# A minibinder interface on a Planctomycetota HIT family protein

The chosen site on this HIT family protein, from a Planctomycetota bacterium, posed a problem of mixed chemistry. Nonpolar side chains, which favor close-fitting hydrocarbon, lay among charged residues and loop backbone, which need polar partners when shielded from water. A helical minibinder of 79 residues had to accommodate both. All structures and outcomes described here came from structure prediction rather than measurement, and real binding may differ.

Target sequence: MRNPDCIFCKIIAGEIPSVQVYGDDRVVAFLDINPIAPGHTLLVPREHHATLPETPPEVLAALMAAARPVAQGLLAATRGEGFNFFQFNGACSGQEVMHLHFHLIPRRARDGVSFQWKQGRYREGEMAALGERIRGAIRCV

Starting binder: GSGSGSSAEAEKAALALLAKFWKKNLGDMDAWQALFDAAQNDDEKKIKKLLKKVDPKADLSDEVIKKFMKLIKQLQKAF

Predicted structure:
Amino acid sequence: MRNPDCIFCKIIAGEIPSVQVYGDDRVVAFLDINPIAPGHTLLVPREHHATLPETPPEVLAALMAAARPVAQGLLAATRGEGFNFFQFNGACSGQEVMHLHFHLIPRRARDGVSFQWKQGRYREGEMAALGERIRGAIRCV
Amino acid sequence: GSGSGSSAEAEKAALALLAKFWKKNLGDMDAWQALFDAAQNDDEKKIKKLLKKVDPKADLSDEVIKKFMKLIKQLQKAF
Repeated sequence: MRNPDCIFCKIIAGEIPSVQVYGDDRVVAFLDINPIAPGHTLLVPREHHATLPETPPEVLAALMAAARPVAQGLLAATRGEGFNFFQFNGACSGQEVMHLHFHLIPRRARDGVSFQWKQGRYREGEMAALGERIRGAIRCV
Repeated sequence: GSGSGSSAEAEKAALALLAKFWKKNLGDMDAWQALFDAAQNDDEKKIKKLLKKVDPKADLSDEVIKKFMKLIKQLQKAF
């Protein structure tokens, strides 16, 4: 499934150039043109699906199967010591292109890249109660 | 010039110009930044100037330039 208005669909179709580093029947990976660090790569399904919960399980499986060799190649090529692997779902979470994509960002000690977040706390009993609600919701999907 | 094509023809021309810009400026972050800034500022005159450096014979009709700027804004948002 392709969305002709989607910039990633245009890249996947070859209408917009990219530096592709991986491709199979379901998955493509190409370099981010505005990298957080050298080798910053986007791992993308060929089919247009907006978010992880909307994406068929077999497409998600194909993405994870491709993630392993892509990560290995990135670490070797950049002499990376580690990498970040993340994906955003929805505008509130920082997703700007509504085509599922995972970021792989090679990292080295003291490379000048930082991520910041604040840790929260649960009030008495809230963690256990929320856990029960989440388990129940998962069983109903 | 006269005789601008359909909306689909203008989009195809815009994609071809993007491909040419890409080929000449891959890894040139100053060139890409100039392009992104011009598109973000809706500076059609600057866009035409940048594209003429890449393809002096380019068809830079108003519709082609508008399609091209839309692509660049989407590309900047994607990366």

Each round altered the reference, meaning the best design up to that point, and was judged against it. Substitutions always refer to the binder.

## Helices 1 and 4 beside the target's Lys10, Ile16 and Pro17

Round 1 combined Leu15 to Tyr with Leu71 to Phe. These leucines had rested against the target's Ile16 and Lys10, respectively. Compared with the reference, the pair was predicted to reduce affinity sharply. The binder could no longer be placed reliably. One or both rings may have been too bulky, but their effects could not be separated.

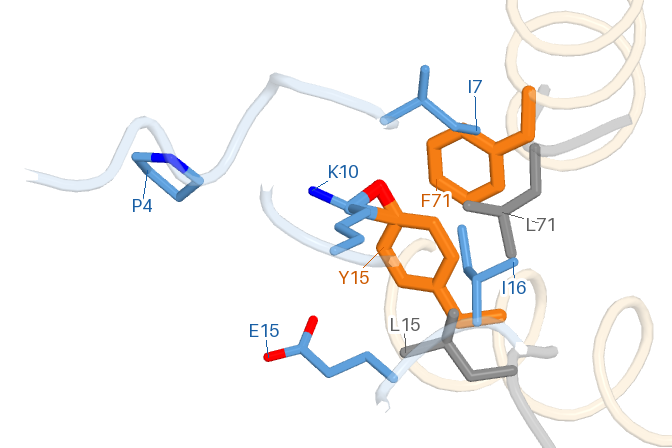
Leu15 to Tyr and Leu71 to Phe near the target's Ile7, Lys10 and Ile16, with old side chains gray, new ones orange and target residues blue. Only one of the repeated predictions is pictured each time, with dashes for its possible hydrogen bonds; the text counts only contacts that most of the models share.

Round 2 changed only Leu71, the neighbor of the target's Lys10, to Ile. The substitution was essentially neutral for predicted binding and was not kept. Ile71 merely grazed the target's Ile7 and Ile16, suggesting a peripheral position that tolerated either isomer.

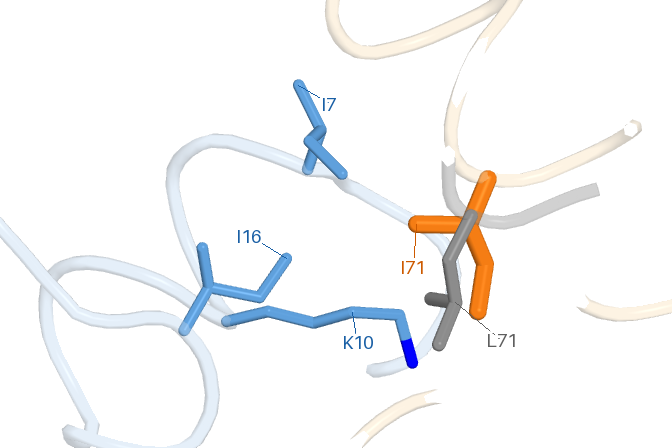
Leu71 to Ile, with the target's Ile7, Lys10 and Ile16.

Round 3 tried Ala19 to Ser, where the alanine had met the target's Pro17. Modelled binding held steady, and alanine remained. Serine made the same contact, so the small hydroxyl apparently fitted without adding anything useful.

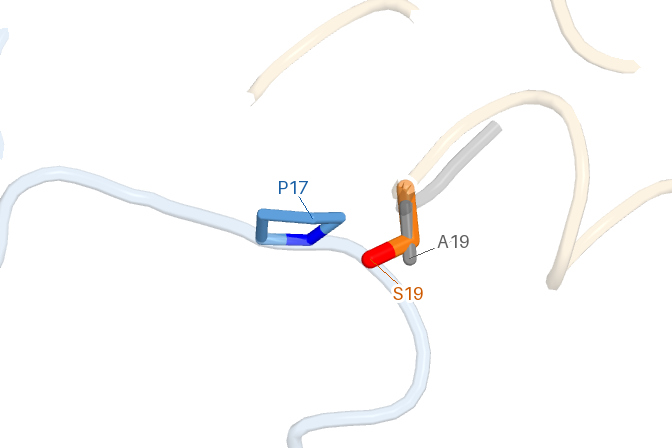
Ala19 to Ser, beside the target's Pro17.

## The C-terminus and position 22

Round 4 paired Leu18 to Tyr with Phe79 to Arg. Leu18 had touched the target's Ile16, while the terminal Phe79 had nestled among its Ile11, Phe30, Asp32, Ile33 and Leu42. The prediction amounted to an improvement, and this became the reference.

Tyr18 spanned the target's Ile16 and Pro17. Arg79 lay elsewhere, against the target's Ile36, with its backbone hydrogen-bonded to the Glu96 backbone and to His101. The binder's Phe36 also reached the target's Ile33. Broader nonpolar coverage, the new polar anchoring, or both could have been responsible.

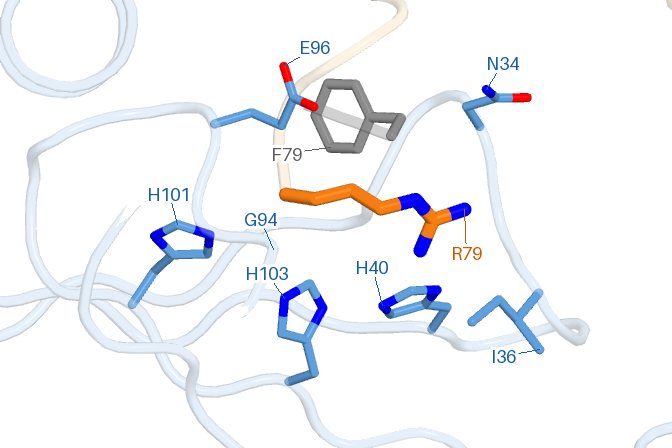
Phe79 to Arg near the target's Ile36, Glu96 and His101, with the old binder laid onto the new pose.

Round 5 changed Trp22 to Met, removing a ring that had covered the target's Pro17, Ser18 and Val19. The methionine form was expected to grip the target far less tightly and was discarded. No dependable binding geometry emerged, perhaps because a flexible chain could not replace a rigid, flat face.

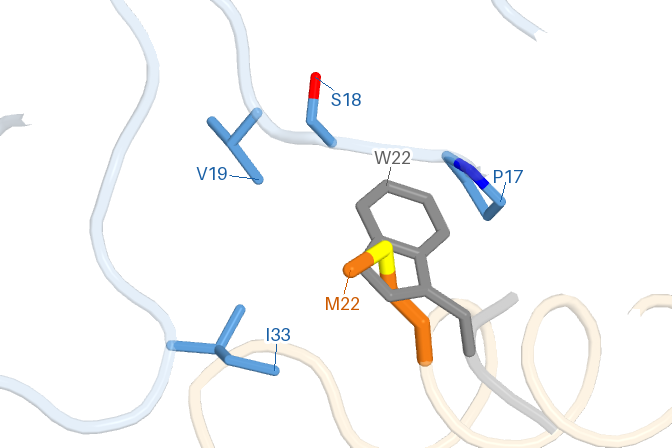
Trp22 to Met, with the target's Pro17, Ser18, Val19 and Ile33.

Round 6 tested Trp22 to Phe against the same stretch, the target's Pro17 to Val19. Predicted binding improved, and the substitution was carried forward. Phe22 retained Pro17 and Ser18 but touched the target's Ile33 instead of Val19. The smaller, wholly nonpolar ring probably fitted better between these loops while still offering proline an aromatic face.

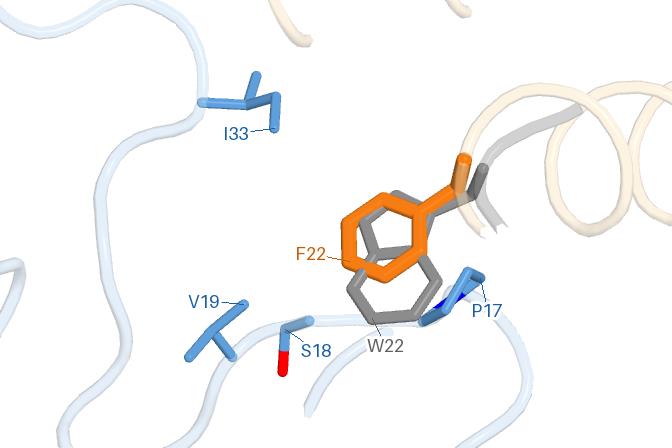
Trp22 to Phe, with the target's Pro17, Ser18, Val19 and Ile33.

Round 7 introduced Ala78 to Gln and Arg79 to Leu. Ala78 had touched the target's Phe8; Arg79 by then lay against its Phe88 and bonded, backbone to backbone, with its Glu96 and Val97. The pair was predicted to lower affinity and was dropped.

Gln78 kept Phe8, reached the target's Asp32 and Leu42, and formed hydrogen bonds with its Ile33 backbone and His101. Leu79 kept the backbone bonds but lost Phe88. That loss, or the cost of burying a polar amide, may have outweighed the added contacts.

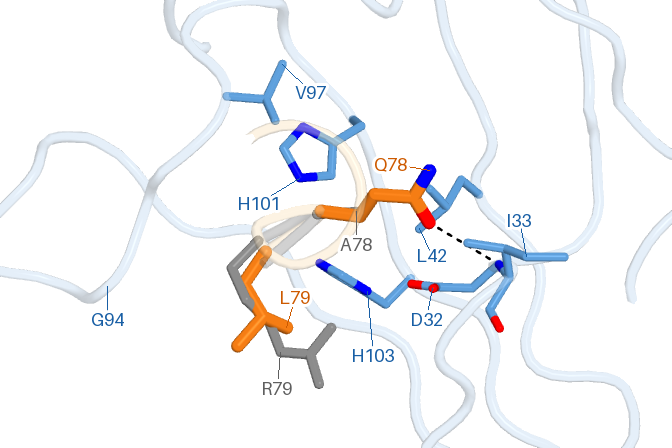
Ala78 to Gln and Arg79 to Leu, near the target's Asp32, Ile33, Leu42, Val97 and His101.

## Helix 1, its adjoining loop and the binder's tail

Round 8 combined Glu11 to Arg with Arg79 to Lys. Glu11 had formed a salt bridge with the target's Lys10, and Arg79 had engaged its Phe88, Glu96 and Val97. The change hurt predicted binding and was not retained. Arg11 found no lasting partner and may have been repelled by Lys10. Lys79 kept the backbone bonds and added one to the target's His101, but lost Phe88.

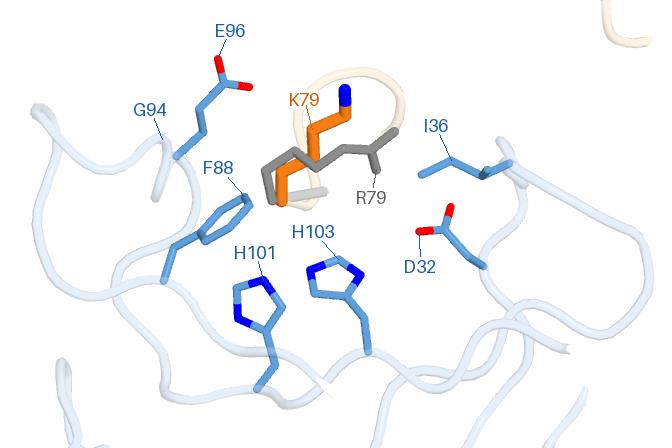
Arg79 to Lys, with the target's Phe88, Glu96 and His101.

Round 9 tried Phe22 to Lys together with Arg79 to Lys. The ring had contacted the target's Pro17, Ser18 and Ile33, and the arginine its Phe88, Glu96 and Val97. Modelled binding dropped steeply, and the reference stood. The complex had no trustworthy arrangement. Since Lys79 had allowed one in round 8, the likelier cause was placing a flexible, charged chain on a largely nonpolar patch.

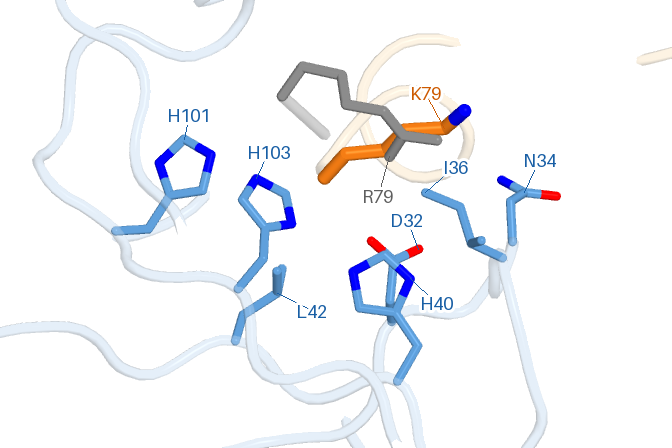
Arg79 to Lys, with the target's Asp32, Asn34, Leu42 and His101.

Round 10 joined Glu11 to Met with Arg79 to Lys, again replacing the partners of the target's Lys10 and Phe88. The computed result was a neutral change, which was not adopted. Met11 made no persistent contact, and Lys79 bonded as in round 8. The salt bridge therefore seemed dispensable, and the earlier setback pointed to arginine at position 11.

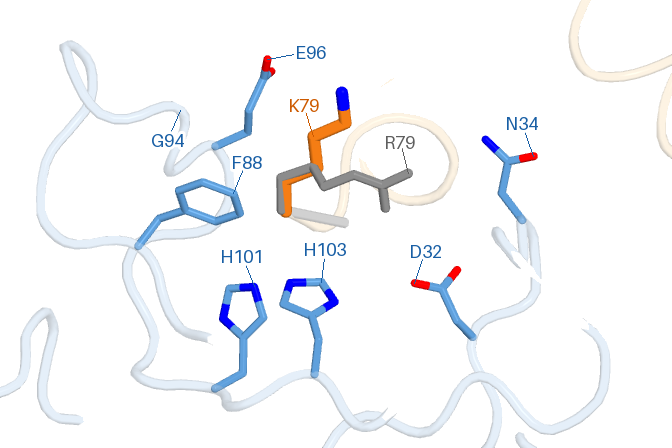
Arg79 to Lys, near the target's Phe88, Gly94, Glu96 and His101.

Round 11 made Glu11 to Asp and Leu71 to Ile. Glu11 had paired with the target's Lys10, while Leu71 now only brushed its Ile7 and Ile16. This form was expected to hold the target less tightly and was set aside. Asp11 lost the salt bridge, and Ile71 settled against Ile7. Given rounds 2 and 10, neither contact change explained the decline; aspartate's poor helix propensity was one possibility.

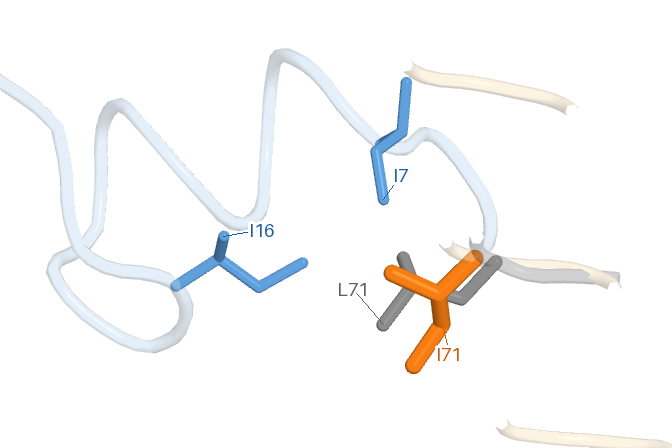
Leu71 to Ile, with the target's Ile7 and Ile16.

Round 12 examined Leu26 to Pro with Arg79 to Phe. Leu26, in the loop after helix 1, had covered the target's Val19, and Arg79 had held its Phe88, Glu96 and Val97. Predicted binding worsened greatly, so neither was kept.

Pro26 made no stable contact, although the binder's Phe22 picked up Val19. Phe79 returned to its original pocket, also touching the target's Phe8, and gave up the backbone bonds. Either that exchange or proline's constraint on the loop could have been costly.

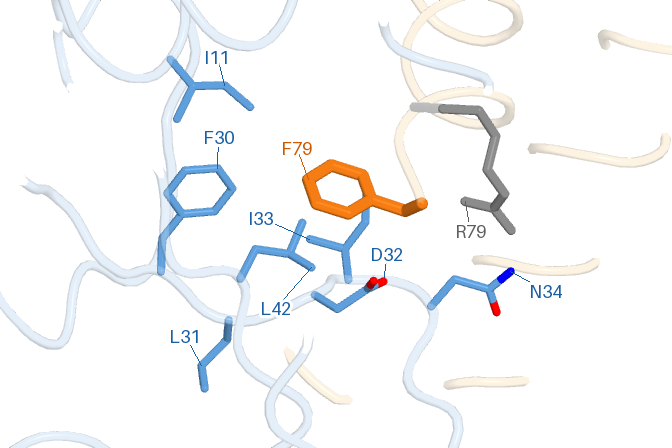
Arg79 to Phe among the target's Ile11, Phe30, Asp32, Ile33 and Leu42, with the old binder laid onto the new pose.

## The end of helix 4, helix 2 and the face of helix 1

Round 13 brought together Gln76 to Lys and Lys77 to Arg. The backbone of Gln76 had hydrogen-bonded to the target's Asn34, and Lys77 had leaned on its Glu96. Relative to the reference, the pair was predicted to enhance affinity, and both were retained. The same contacts persisted, leaving the gain unexplained, although added positive charge near the acidic Glu96 may have helped.

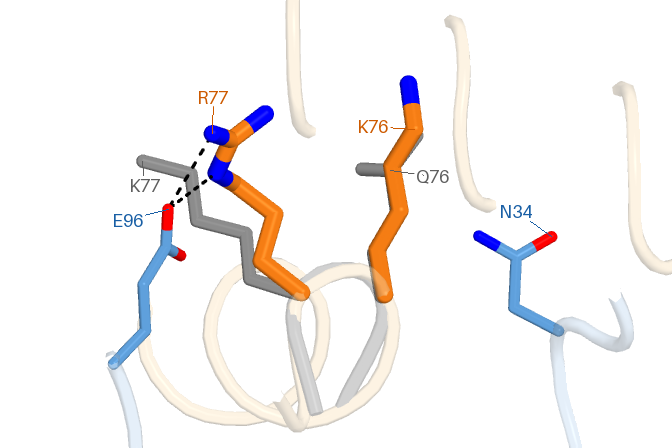
Gln76 to Lys and Lys77 to Arg, with the target's Asn34 and Glu96.

Round 14 combined Phe22 to Tyr with Trp32 to Met. Both rings had touched the target's Ile33, and Phe22 also its Pro17 and Ser18. The change severely hurt modelled binding and was abandoned. The replacements kept those partners, but the binder's Lys76 lost its backbone bond to the target's Asn34. A poorly accommodated hydroxyl, or the loss of tryptophan's bulk in helix 2, might have disturbed the fit.

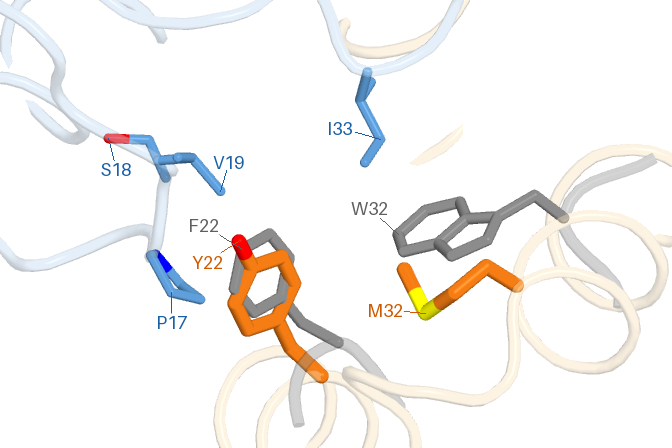
Phe22 to Tyr and Trp32 to Met, with the target's Pro17, Ser18, Val19 and Ile33.

Round 15 tried Ala34 to Glu in helix 2 and Asp42 to Glu in the following loop, where neither residue had consistently met the target. Predicted binding stayed about level, and the reference was unchanged. Both glutamates likewise stayed clear of the target, which probably accounted for their indifference.

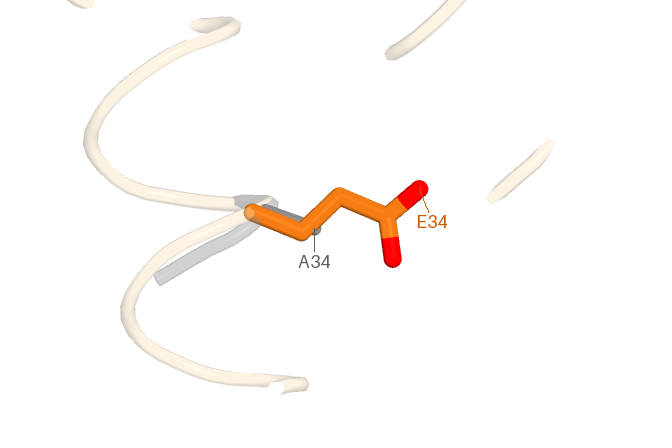
Ala34 to Glu, with no target residue close enough to be drawn.

Round 16 paired Leu15 to Ile with Gln40 to Glu. Leu15 had lain against the target's Ile16, whereas Gln40, in helix 2, had no regular target partner. The prediction was an improvement, and both substitutions were kept. Ile15 still touched Ile16, and Glu40 remained outside the interface. The contacts did not explain the gain, which might have reflected a subtly closer fit or an effect within the binder.

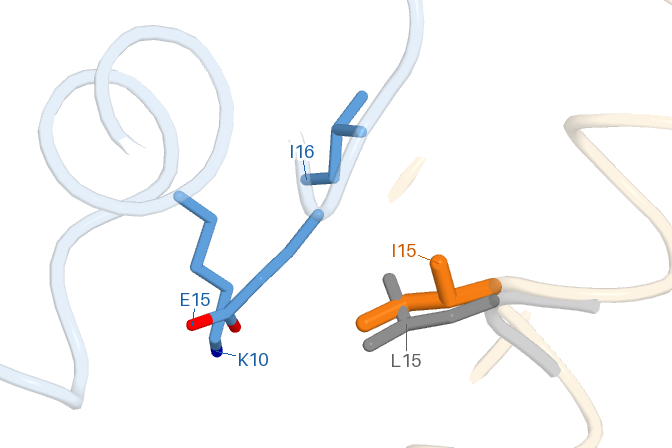
Leu15 to Ile, with the target's Lys10, Glu15 and Ile16.

## The assembled interface

The best design overall came from round 16 and carried Ile15, Tyr18, Phe22, Glu40, Lys76, Arg77 and Arg79. It was predicted to bind far better than the starting binder, with a confidently modelled interface in which Arg79 also formed a salt bridge to the target's Glu96.

Final binder: GSGSGSSAEAEKAAIALYAKFFKKNLGDMDAWQALFDAAENDDEKKIKKLLKKVDPKADLSDEVIKKFMKLIKQLKRAR

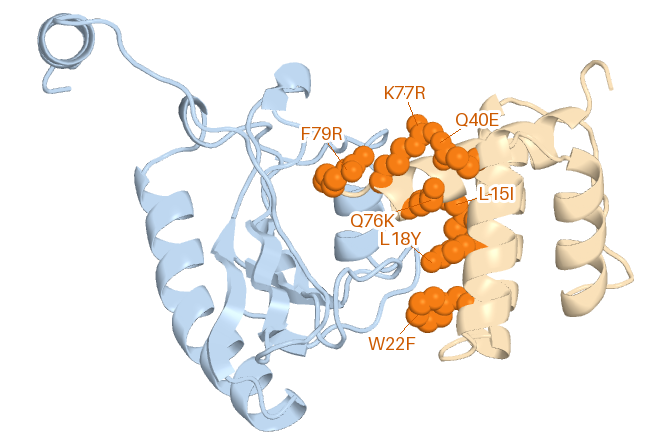
The whole final complex, with the target pale blue, the binder pale orange and side chains that differ from the start as orange spheres.

The predictions favored nonpolar cover over the target's Ile16, Pro17, Val19 and Ile33. In the binder, this meant an aliphatic residue at 15, tyrosine at 18, a small residue at 19, leucine at 26, and aromatic rings at 32 and 36. Position 22 gave the clearest evidence from single substitutions, with phenylalanine preferred to tryptophan and methionine strongly disfavored.

At the other end, the predictions favored a basic tail. Lys76 and Arg77 met the target's Asn34 and Glu96, and a small Ala78 sat against its Phe8. A long, positive residue at 79, arginine or possibly lysine, accompanied backbone bonds to the target's Glu96, Val97 and His101.

The choices to avoid were mostly tested in pairs, so their individual costs remained uncertain. They included aromatics at both 15 and 71, arginine or aspartate at 11, lysine at 22, Tyr22 with Met32, Pro26 with Phe79, and Gln78 with Leu79.